Substitutions in a Minibinder Directed at Ribosomal Protein bL9

The target was large ribosomal subunit protein bL9 from Bacillota.

Target sequence: MKVILLQDVKGQGKKGDVVNVSDGYARNFLFPKNLAVEATGGNMKTLEQQNKAREQKQQEELQKSKELAAKIEKLTVELKAKAGEGGRLFGSVTSKDISELVNKKHGIKLDKKKIVLPDPIRELGVKYLEVKIQPGVVAKLKVHVMEE

Starting minibinder sequence: SRSVNREAERILRAEIEKLKDEPGVEGPPREMLETIAEKARNNEATLDEMIADAEDVLGVIQTQAPDLDPEAKRHLERAVRRILRRLRRLRRQ

Computed backbone of the complex, before any changes:
Amino acid sequence: MKVILLQDVKGQGKKGDVVNVSDGYARNFLFPKNLAVEATGGNMKTLEQQNKAREQKQQEELQKSKELAAKIEKLTVELKAKAGEGGRLFGSVTSKDISELVNKKHGIKLDKKKIVLPDPIRELGVKYLEVKIQPGVVAKLKVHVMEE
Amino acid sequence: SRSVNREAERILRAEIEKLKDEPGVEGPPREMLETIAEKARNNEATLDEMIADAEDVLGVIQTQAPDLDPEAKRHLERAVRRILRRLRRLRRQ
Repeated sequence: MKVILLQDVKGQGKKGDVVNVSDGYARNFLFPKNLAVEATGGNMKTLEQQNKAREQKQQEELQKSKELAAKIEKLTVELKAKAGEGGRLFGSVTSKDISELVNKKHGIKLDKKKIVLPDPIRELGVKYLEVKIQPGVVAKLKVHVMEE
Repeated sequence: SRSVNREAERILRAEIEKLKDEPGVEGPPREMLETIAEKARNNEATLDEMIADAEDVLGVIQTQAPDLDPEAKRHLERAVRRILRRLRRLRRQ
């Protein structure tokens, strides 16, 4: 019989797949475990509607992420810090400091964990940081650390 | 009948119990046998349906459980074949 998988089933397929299985496998394993439903005309239509809605939501989220990336790439995050001879900061600039400043000065709520900064900034100058907004969407953030 | 179904459940449960001590027999074939036994207990299946479903378990062991250890596979197949023999004997009575 044809069944629609409600979740990933090893050896059969992924959530949402329509697969052919033996009647006994469906009735004695898949259905009792809520792993699948019979592929009736009604269930097939419901699956199609859910897939279309999911795809639309994913496209909307992707578009919002791309718009956020474009906004981030237009920014310059300006910080003033005390530095010694040779331009080395007395302190450091962390991803938390950058995240807070982006929110405060530019109204963009940016999670500090999405900013790729393996070591805090300890020198004056311009740096471009990678921001991983979502899988497949990355922006470059310009940070300018200036002497006070 | 209810008495036929009670004997069918007993046959299924006896073989399932023997499997509990064997490593690697967890998975769809064992779960299918447990479901067939529960249907027998609840009078939700005929003897002919139980035999057909047990035959499907044998097919699943060979085609839809590729990750089974060869020894576990042999234990499961032996258990299912014993169940089928006893259920078919019960049907002839």

All structures described here, and all gains, losses and neutral effects, were computed rather than measured.

(1) Provided tryptophan's smaller aromatic relative, tyrosine, stood in place of Glu31, the starting binder's hold on the target was predicted to tighten. In helix 2, the glutamate had rested against target Phe29 and Lys33, forming a salt bridge with the lysine. Tyrosine gave up the bridge but kept both neighbours and reached target Asn28, while binder Met32 gained contact with target Gly24. Broader packing apparently outweighed the charge pair. This design became the template, the base for further substitutions.

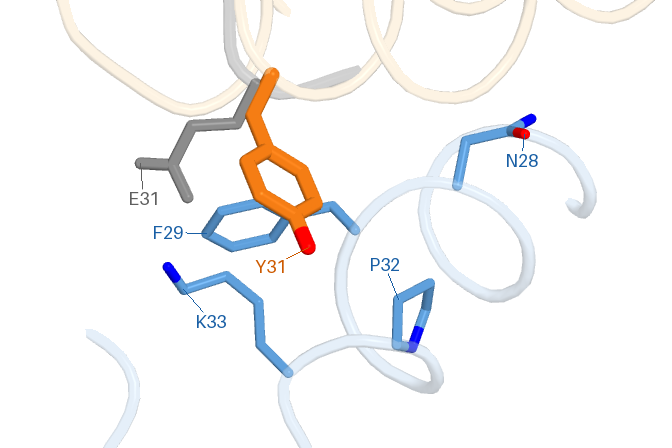
Tyrosine (new side chain, orange) in place of Glu31 (old side chain, gray), with target Asn28, Phe29, Pro32 and Lys33 (blue). In every panel, a dashed line is a polar contact in that particular model; the discussion ignores those that don't recur across predictions.

(2) The design with valine in place of Ile36, glycine in place of Asp53 and phenylalanine in place of Asp67 lost predicted affinity. Position 36 still only grazed target Asn28, and glycine removed the hydrogen bond from position 53 to that residue. In the binder's loop, phenylalanine exchanged a salt bridge with target Lys10 for packing against Lys10 and Gly11. Either lost polar interaction could have mattered, as could glycine's tendency to destabilize a helix.

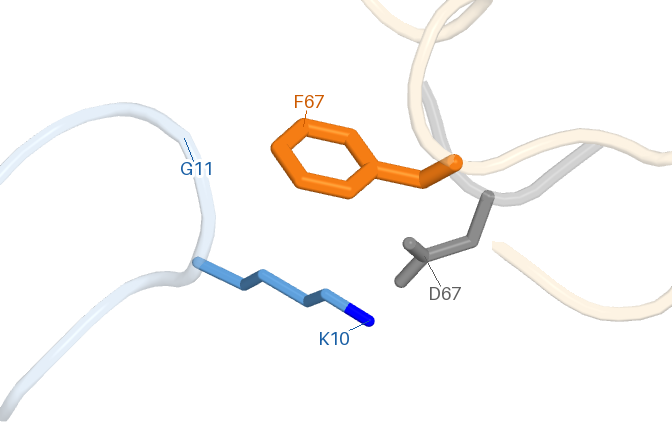
Phenylalanine in place of Asp67, beside target Lys10 and Gly11.

(3) Built from the template with tryptophan in place of Tyr31 and alanine in place of Val60, this design was modelled as the weaker binder. Tryptophan retained target Phe29 and Lys33 but lost Asn28. Alanine still met target Tyr25, though it offered the ring less nonpolar surface. Both changes plausibly worsened the fit, but their effects could not be separated.

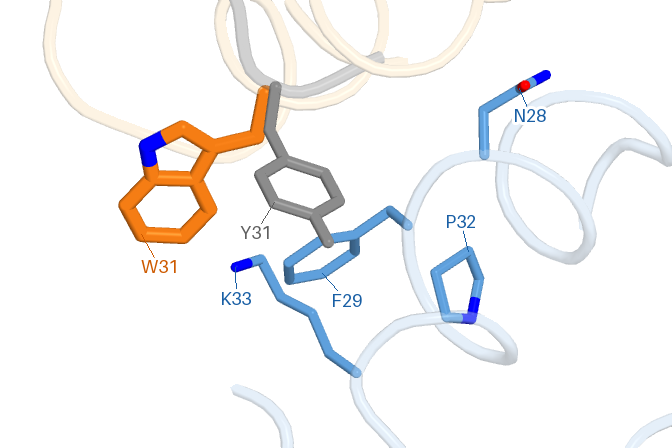
Tryptophan in place of Tyr31, with target Asn28, Phe29, Pro32 and Lys33.

(4) With tryptophan in place of Asp67 as the sole substitution, the binder's hold was expected to loosen. The indole lay against target Lys10, where aspartate had formed a salt bridge, and binder Asp56 lost contact with target Ser22. On this template, aromatic packing seemed insufficient to repay those losses.

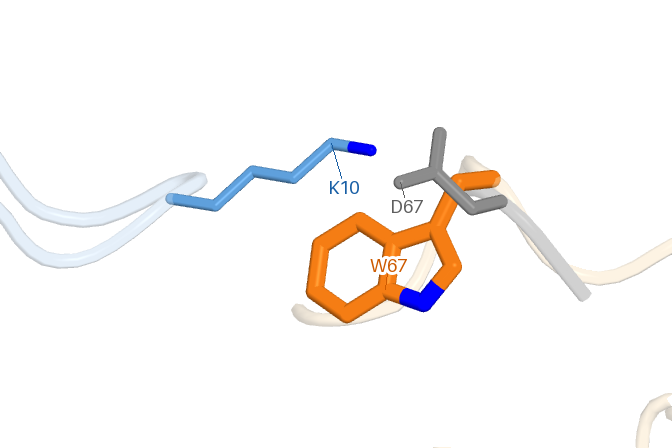
Tryptophan in place of Asp67, next to target Lys10.

(5) The design carrying serine in place of Asp56 was computed to lose affinity. From helix 3, the aspartate had fitted against target Ser22 and Gly24 and hydrogen-bonded to the Gly24 backbone. Serine merely brushed these residues and target Tyr25, probably because it was too short to maintain the bond.

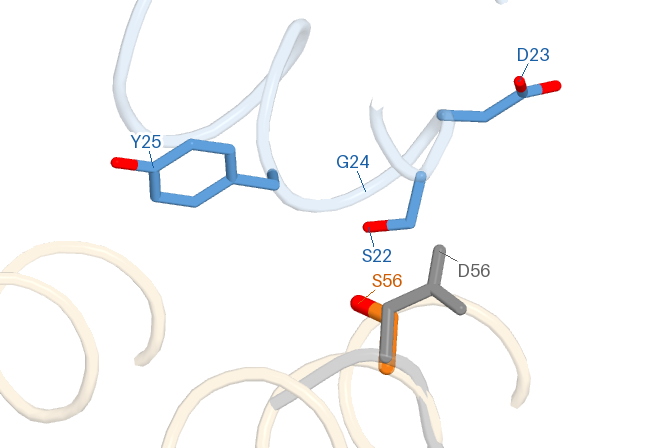
Serine in place of Asp56, with target Ser22, Asp23, Gly24 and Tyr25.

(6) The template was given leucine in place of Tyr31, isoleucine in place of Val60 and leucine in place of Asp67, yielding a far weaker predicted binder. The replaced residues had engaged the target at Asn28, Phe29 and Lys33, at Tyr25, and at Lys10, respectively. No reliable bound arrangement emerged, so the loss could not be traced to particular contacts.

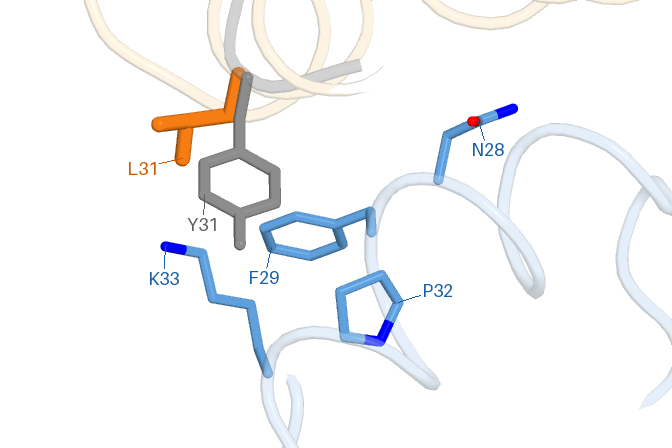
Leucine in place of Tyr31, with target Asn28, Phe29, Pro32 and Lys33.

(7) Provided the binder carried asparagine in place of Thr35 and arginine in place of Lys39, its hold was predicted to tighten. Threonine had bonded to the backbone of target Asn28, and asparagine likewise packed against and hydrogen-bonded to that residue. Arginine gave up the lysine's bond to Asn28 and lay against target Arg27, despite their like charges. Binder Asp53 meanwhile gained a salt bridge to Arg27 and contact with target Gly24, which may have offset the repulsion. Both substitutions entered the template, their separate contributions unknown.

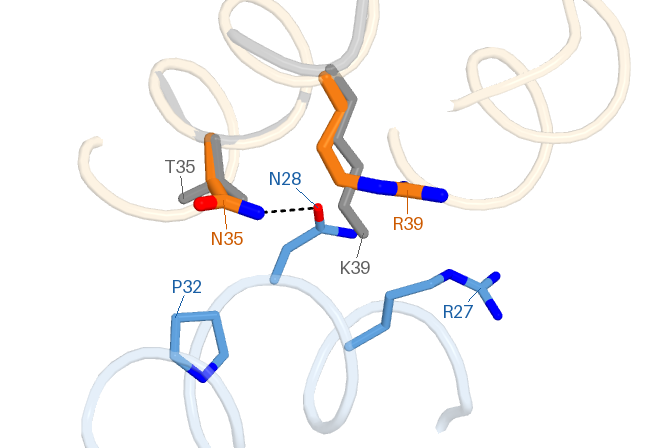
Asparagine in place of Thr35 and arginine in place of Lys39, with target Arg27, Asn28 and Pro32.

(8) The design with tryptophan in place of Asp53, threonine in place of Val60 and tryptophan in place of Asp67 gained predicted affinity. Binder Trp53 spread across target Gly24, Arg27 and Asn28, replacing the aspartate's salt bridge and hydrogen bond. Binder Arg39 escaped its like-charge contact and bonded to the Arg27 backbone and to Asn28, while binder Asn35 lost its hydrogen bond. Threonine kept contact with target Tyr25, and the loop tryptophan traded a salt bridge for packing against target Lys10 and Gly11. Since that loop substitution had fared worse alone, the gain may have come from the rearrangement around position 53, although this was not isolated. All three substitutions were carried into the template.

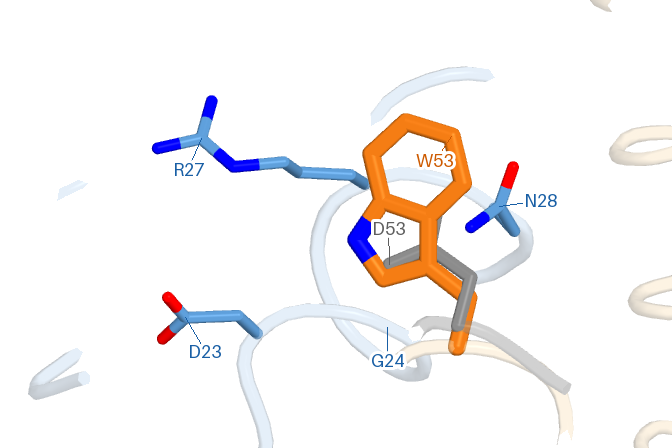
Tryptophan in place of Asp53, with target Asp23, Gly24, Arg27 and Asn28.

(9) A design was built from this template with aspartate in place of Asn35, aspartate in place of Trp53 and glutamate in place of Asp56, and it was computed to be much the weaker binder. It could not be placed on the target with confidence. The former side chains had together covered target Ser22, Gly24, Arg27 and Asn28; disturbing that whole patch while crowding acidic groups together was a possible cause.

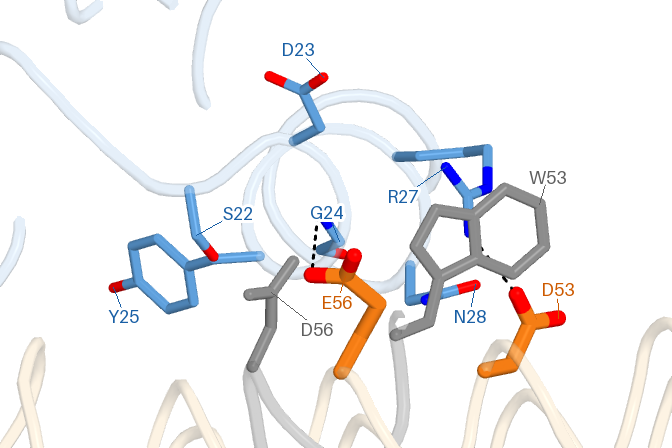
Glutamate in place of Asp56 and aspartate in place of Trp53, with target Ser22, Gly24, Arg27 and Asn28 among the residues drawn.

(10) With lysine in place of Tyr31, glutamine in place of Asp56 and valine in place of Thr60, the binder's modelled hold loosened greatly. No dependable complex was available to explain the result. Valine had served in earlier templates, so suspicion fell more on a positive charge introduced near target Lys33 and on removal of the aspartate that bonded to target Gly24.

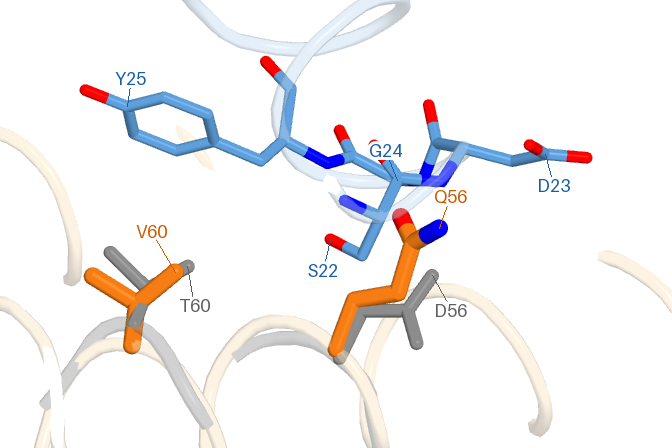
Glutamine in place of Asp56 and valine in place of Thr60, laid onto the template's pose beside target Ser22, Asp23, Gly24 and Tyr25.

(11) The design bearing tyrosine in place of Asn35 suffered a large loss of predicted affinity. Tyrosine preserved the contact with target Asn28 and added target Pro32, so the contacts alone did not explain the loss. As threonine and asparagine had both been accommodated, the ring may have been too bulky for this site.

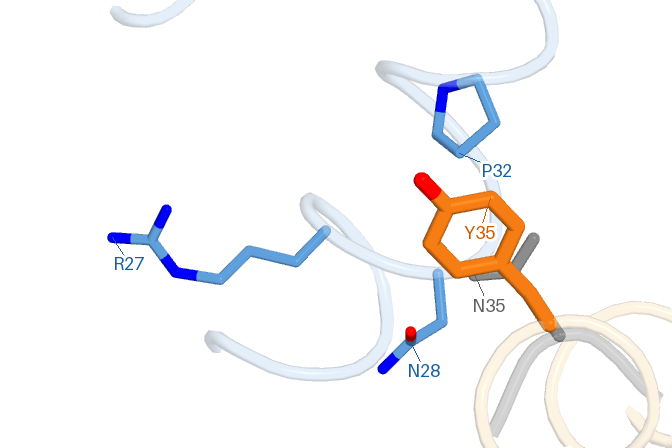
Tyrosine in place of Asn35, with target Arg27, Asn28 and Pro32.

(12) Made from the template with only alanine in place of Asp56, this design was predicted to be by far the weaker binder. Its position on the target was left uncertain. A methyl group cannot accept a hydrogen bond from the backbone of target Gly24, and together with the serine result this suggested that the aspartate anchored the interface.

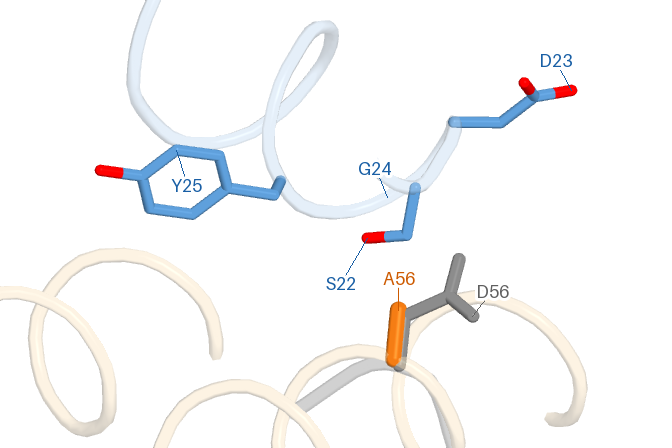
Alanine in place of Asp56, overlaid on the template's pose with target Ser22, Asp23, Gly24 and Tyr25.

(13) When the binder carried leucine in place of Tyr31 and threonine in place of Gln64, its hold was expected to loosen. Leucine kept target Phe29 but reached neither Asn28 nor Lys33. Threonine made no persistent contact, whereas glutamine had skimmed target Lys10. The reduced coverage at position 31 seemed the likelier cause.

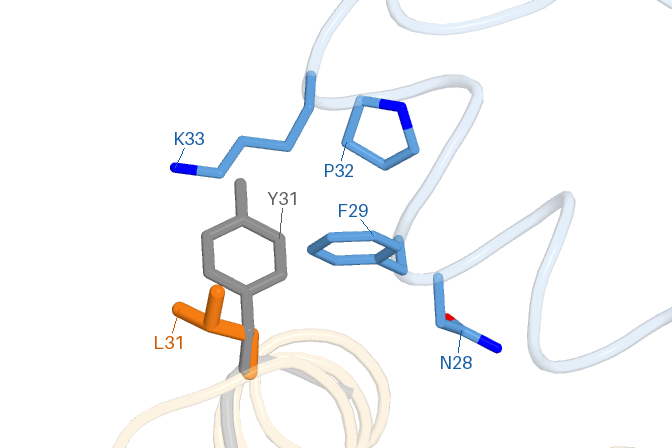
Leucine in place of Tyr31, shown with target Asn28, Phe29, Pro32 and Lys33.

(14) The design with glutamate in place of Tyr31, aspartate in place of Trp53 and aspartate in place of Trp67 lost computed affinity. These starting residues restored salt bridges to target Lys33 and Arg27, but binder Asp67 scarcely reached target Lys10. Binder Asn35 regained its hydrogen bond, while binder Arg39 lost its backbone bond and again approached the positive charge of Arg27. The recovered polar interactions apparently could not replace the aromatic packing.

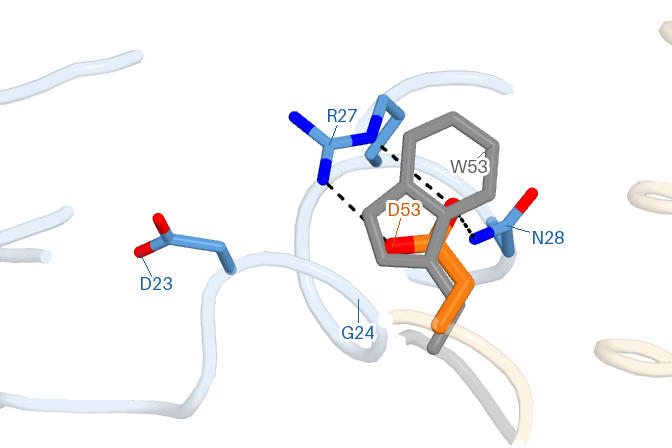
Aspartate in place of Trp53, with target Asp23, Gly24, Arg27 and Asn28.

(15) The template received isoleucine in place of Pro28, leucine in place of Met32 and glutamate in place of Asp56, and the product was modelled as a much weaker binder. The proline had lain against target Phe29, and the methionine against target Gly24, Tyr25 and Asn28. Without a credible binding geometry, no single cause could be assigned, although every design that replaced binder Asp56 had fared worse.

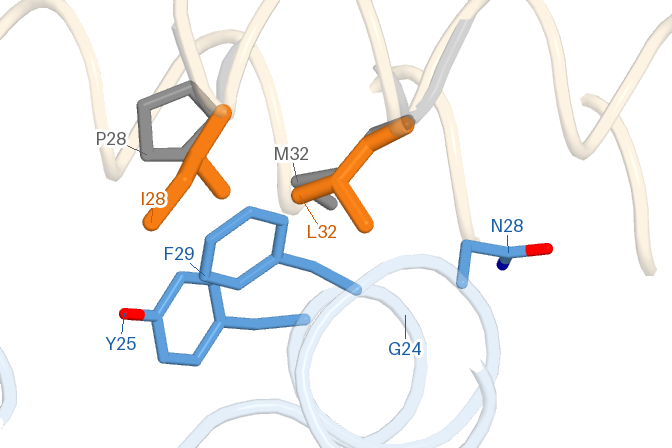
Isoleucine in place of Pro28 and leucine in place of Met32, superimposed on the template's pose with target Gly24, Tyr25, Asn28 and Phe29.

(16) With aspartate in place of Thr63, the binder's predicted hold stayed about the same. Threonine had made only glancing contact with target Gly11 and Gln12, and aspartate just brushed Gln12. The position was probably too peripheral to matter much, and the template was retained.

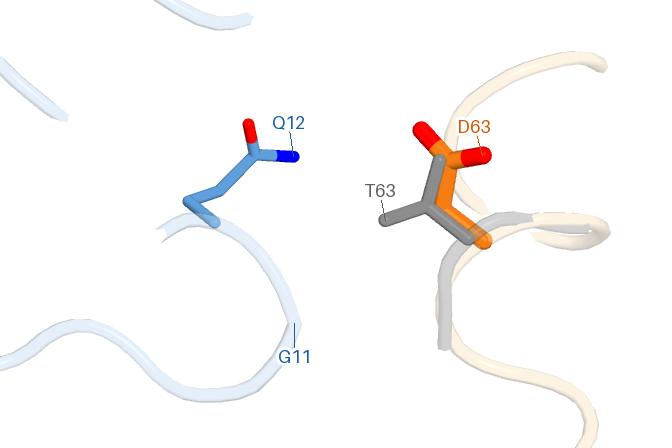
Aspartate in place of Thr63, near target Gly11 and Gln12.

The best design overall was design 8, which had a confidently modelled interface and was predicted to bind far better than the starting sequence. Its accumulated new residues were Tyr31, Asn35, Arg39, Trp53, Thr60 and Trp67.

Final sequence: SRSVNREAERILRAEIEKLKDEPGVEGPPRYMLENIAERARNNEATLDEMIAWAEDVLGTIQTQAPWLDPEAKRHLERAVRRILRRLRRLRRQ

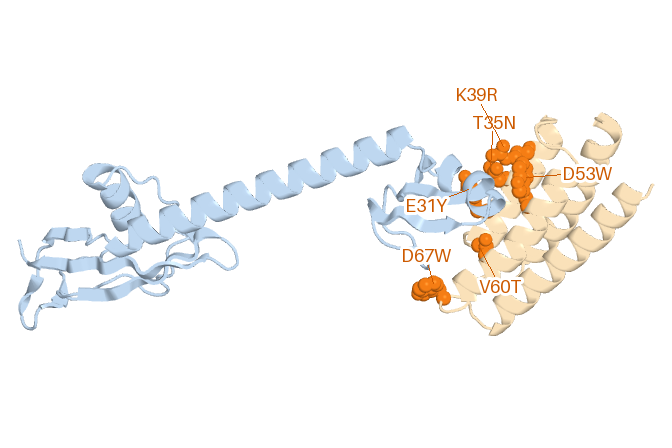
The final complex, with the target in pale blue, the binder in pale orange and the side chains that differ from the start as orange spheres.

The predictions favored a binder whose second and third helices covered the target from Ser22 to Lys33. Single substitutions gave the clearest support to aspartate at binder position 56, bonding to the backbone of target Gly24, and to tyrosine at 31, spanning target Asn28, Phe29 and Lys33. Combined substitutions supported a compact polar residue at 35, arginine as a hydrogen-bond donor at 39 and tryptophan at 53, all gathered around target Arg27 and Asn28. Valine or threonine at 60 suited target Tyr25, whereas tryptophan at 67, against target Lys10 and Gly11, was favored only alongside other changes. Binder Pro28 and Met32 supplied nonpolar packing but were never varied alone. The predictions argued against replacing binder Asp56, placing a bulky ring at 35, losing the tyrosine's reach at 31, or exchanging the aromatic residues together for acidic ones, even where salt bridges resulted.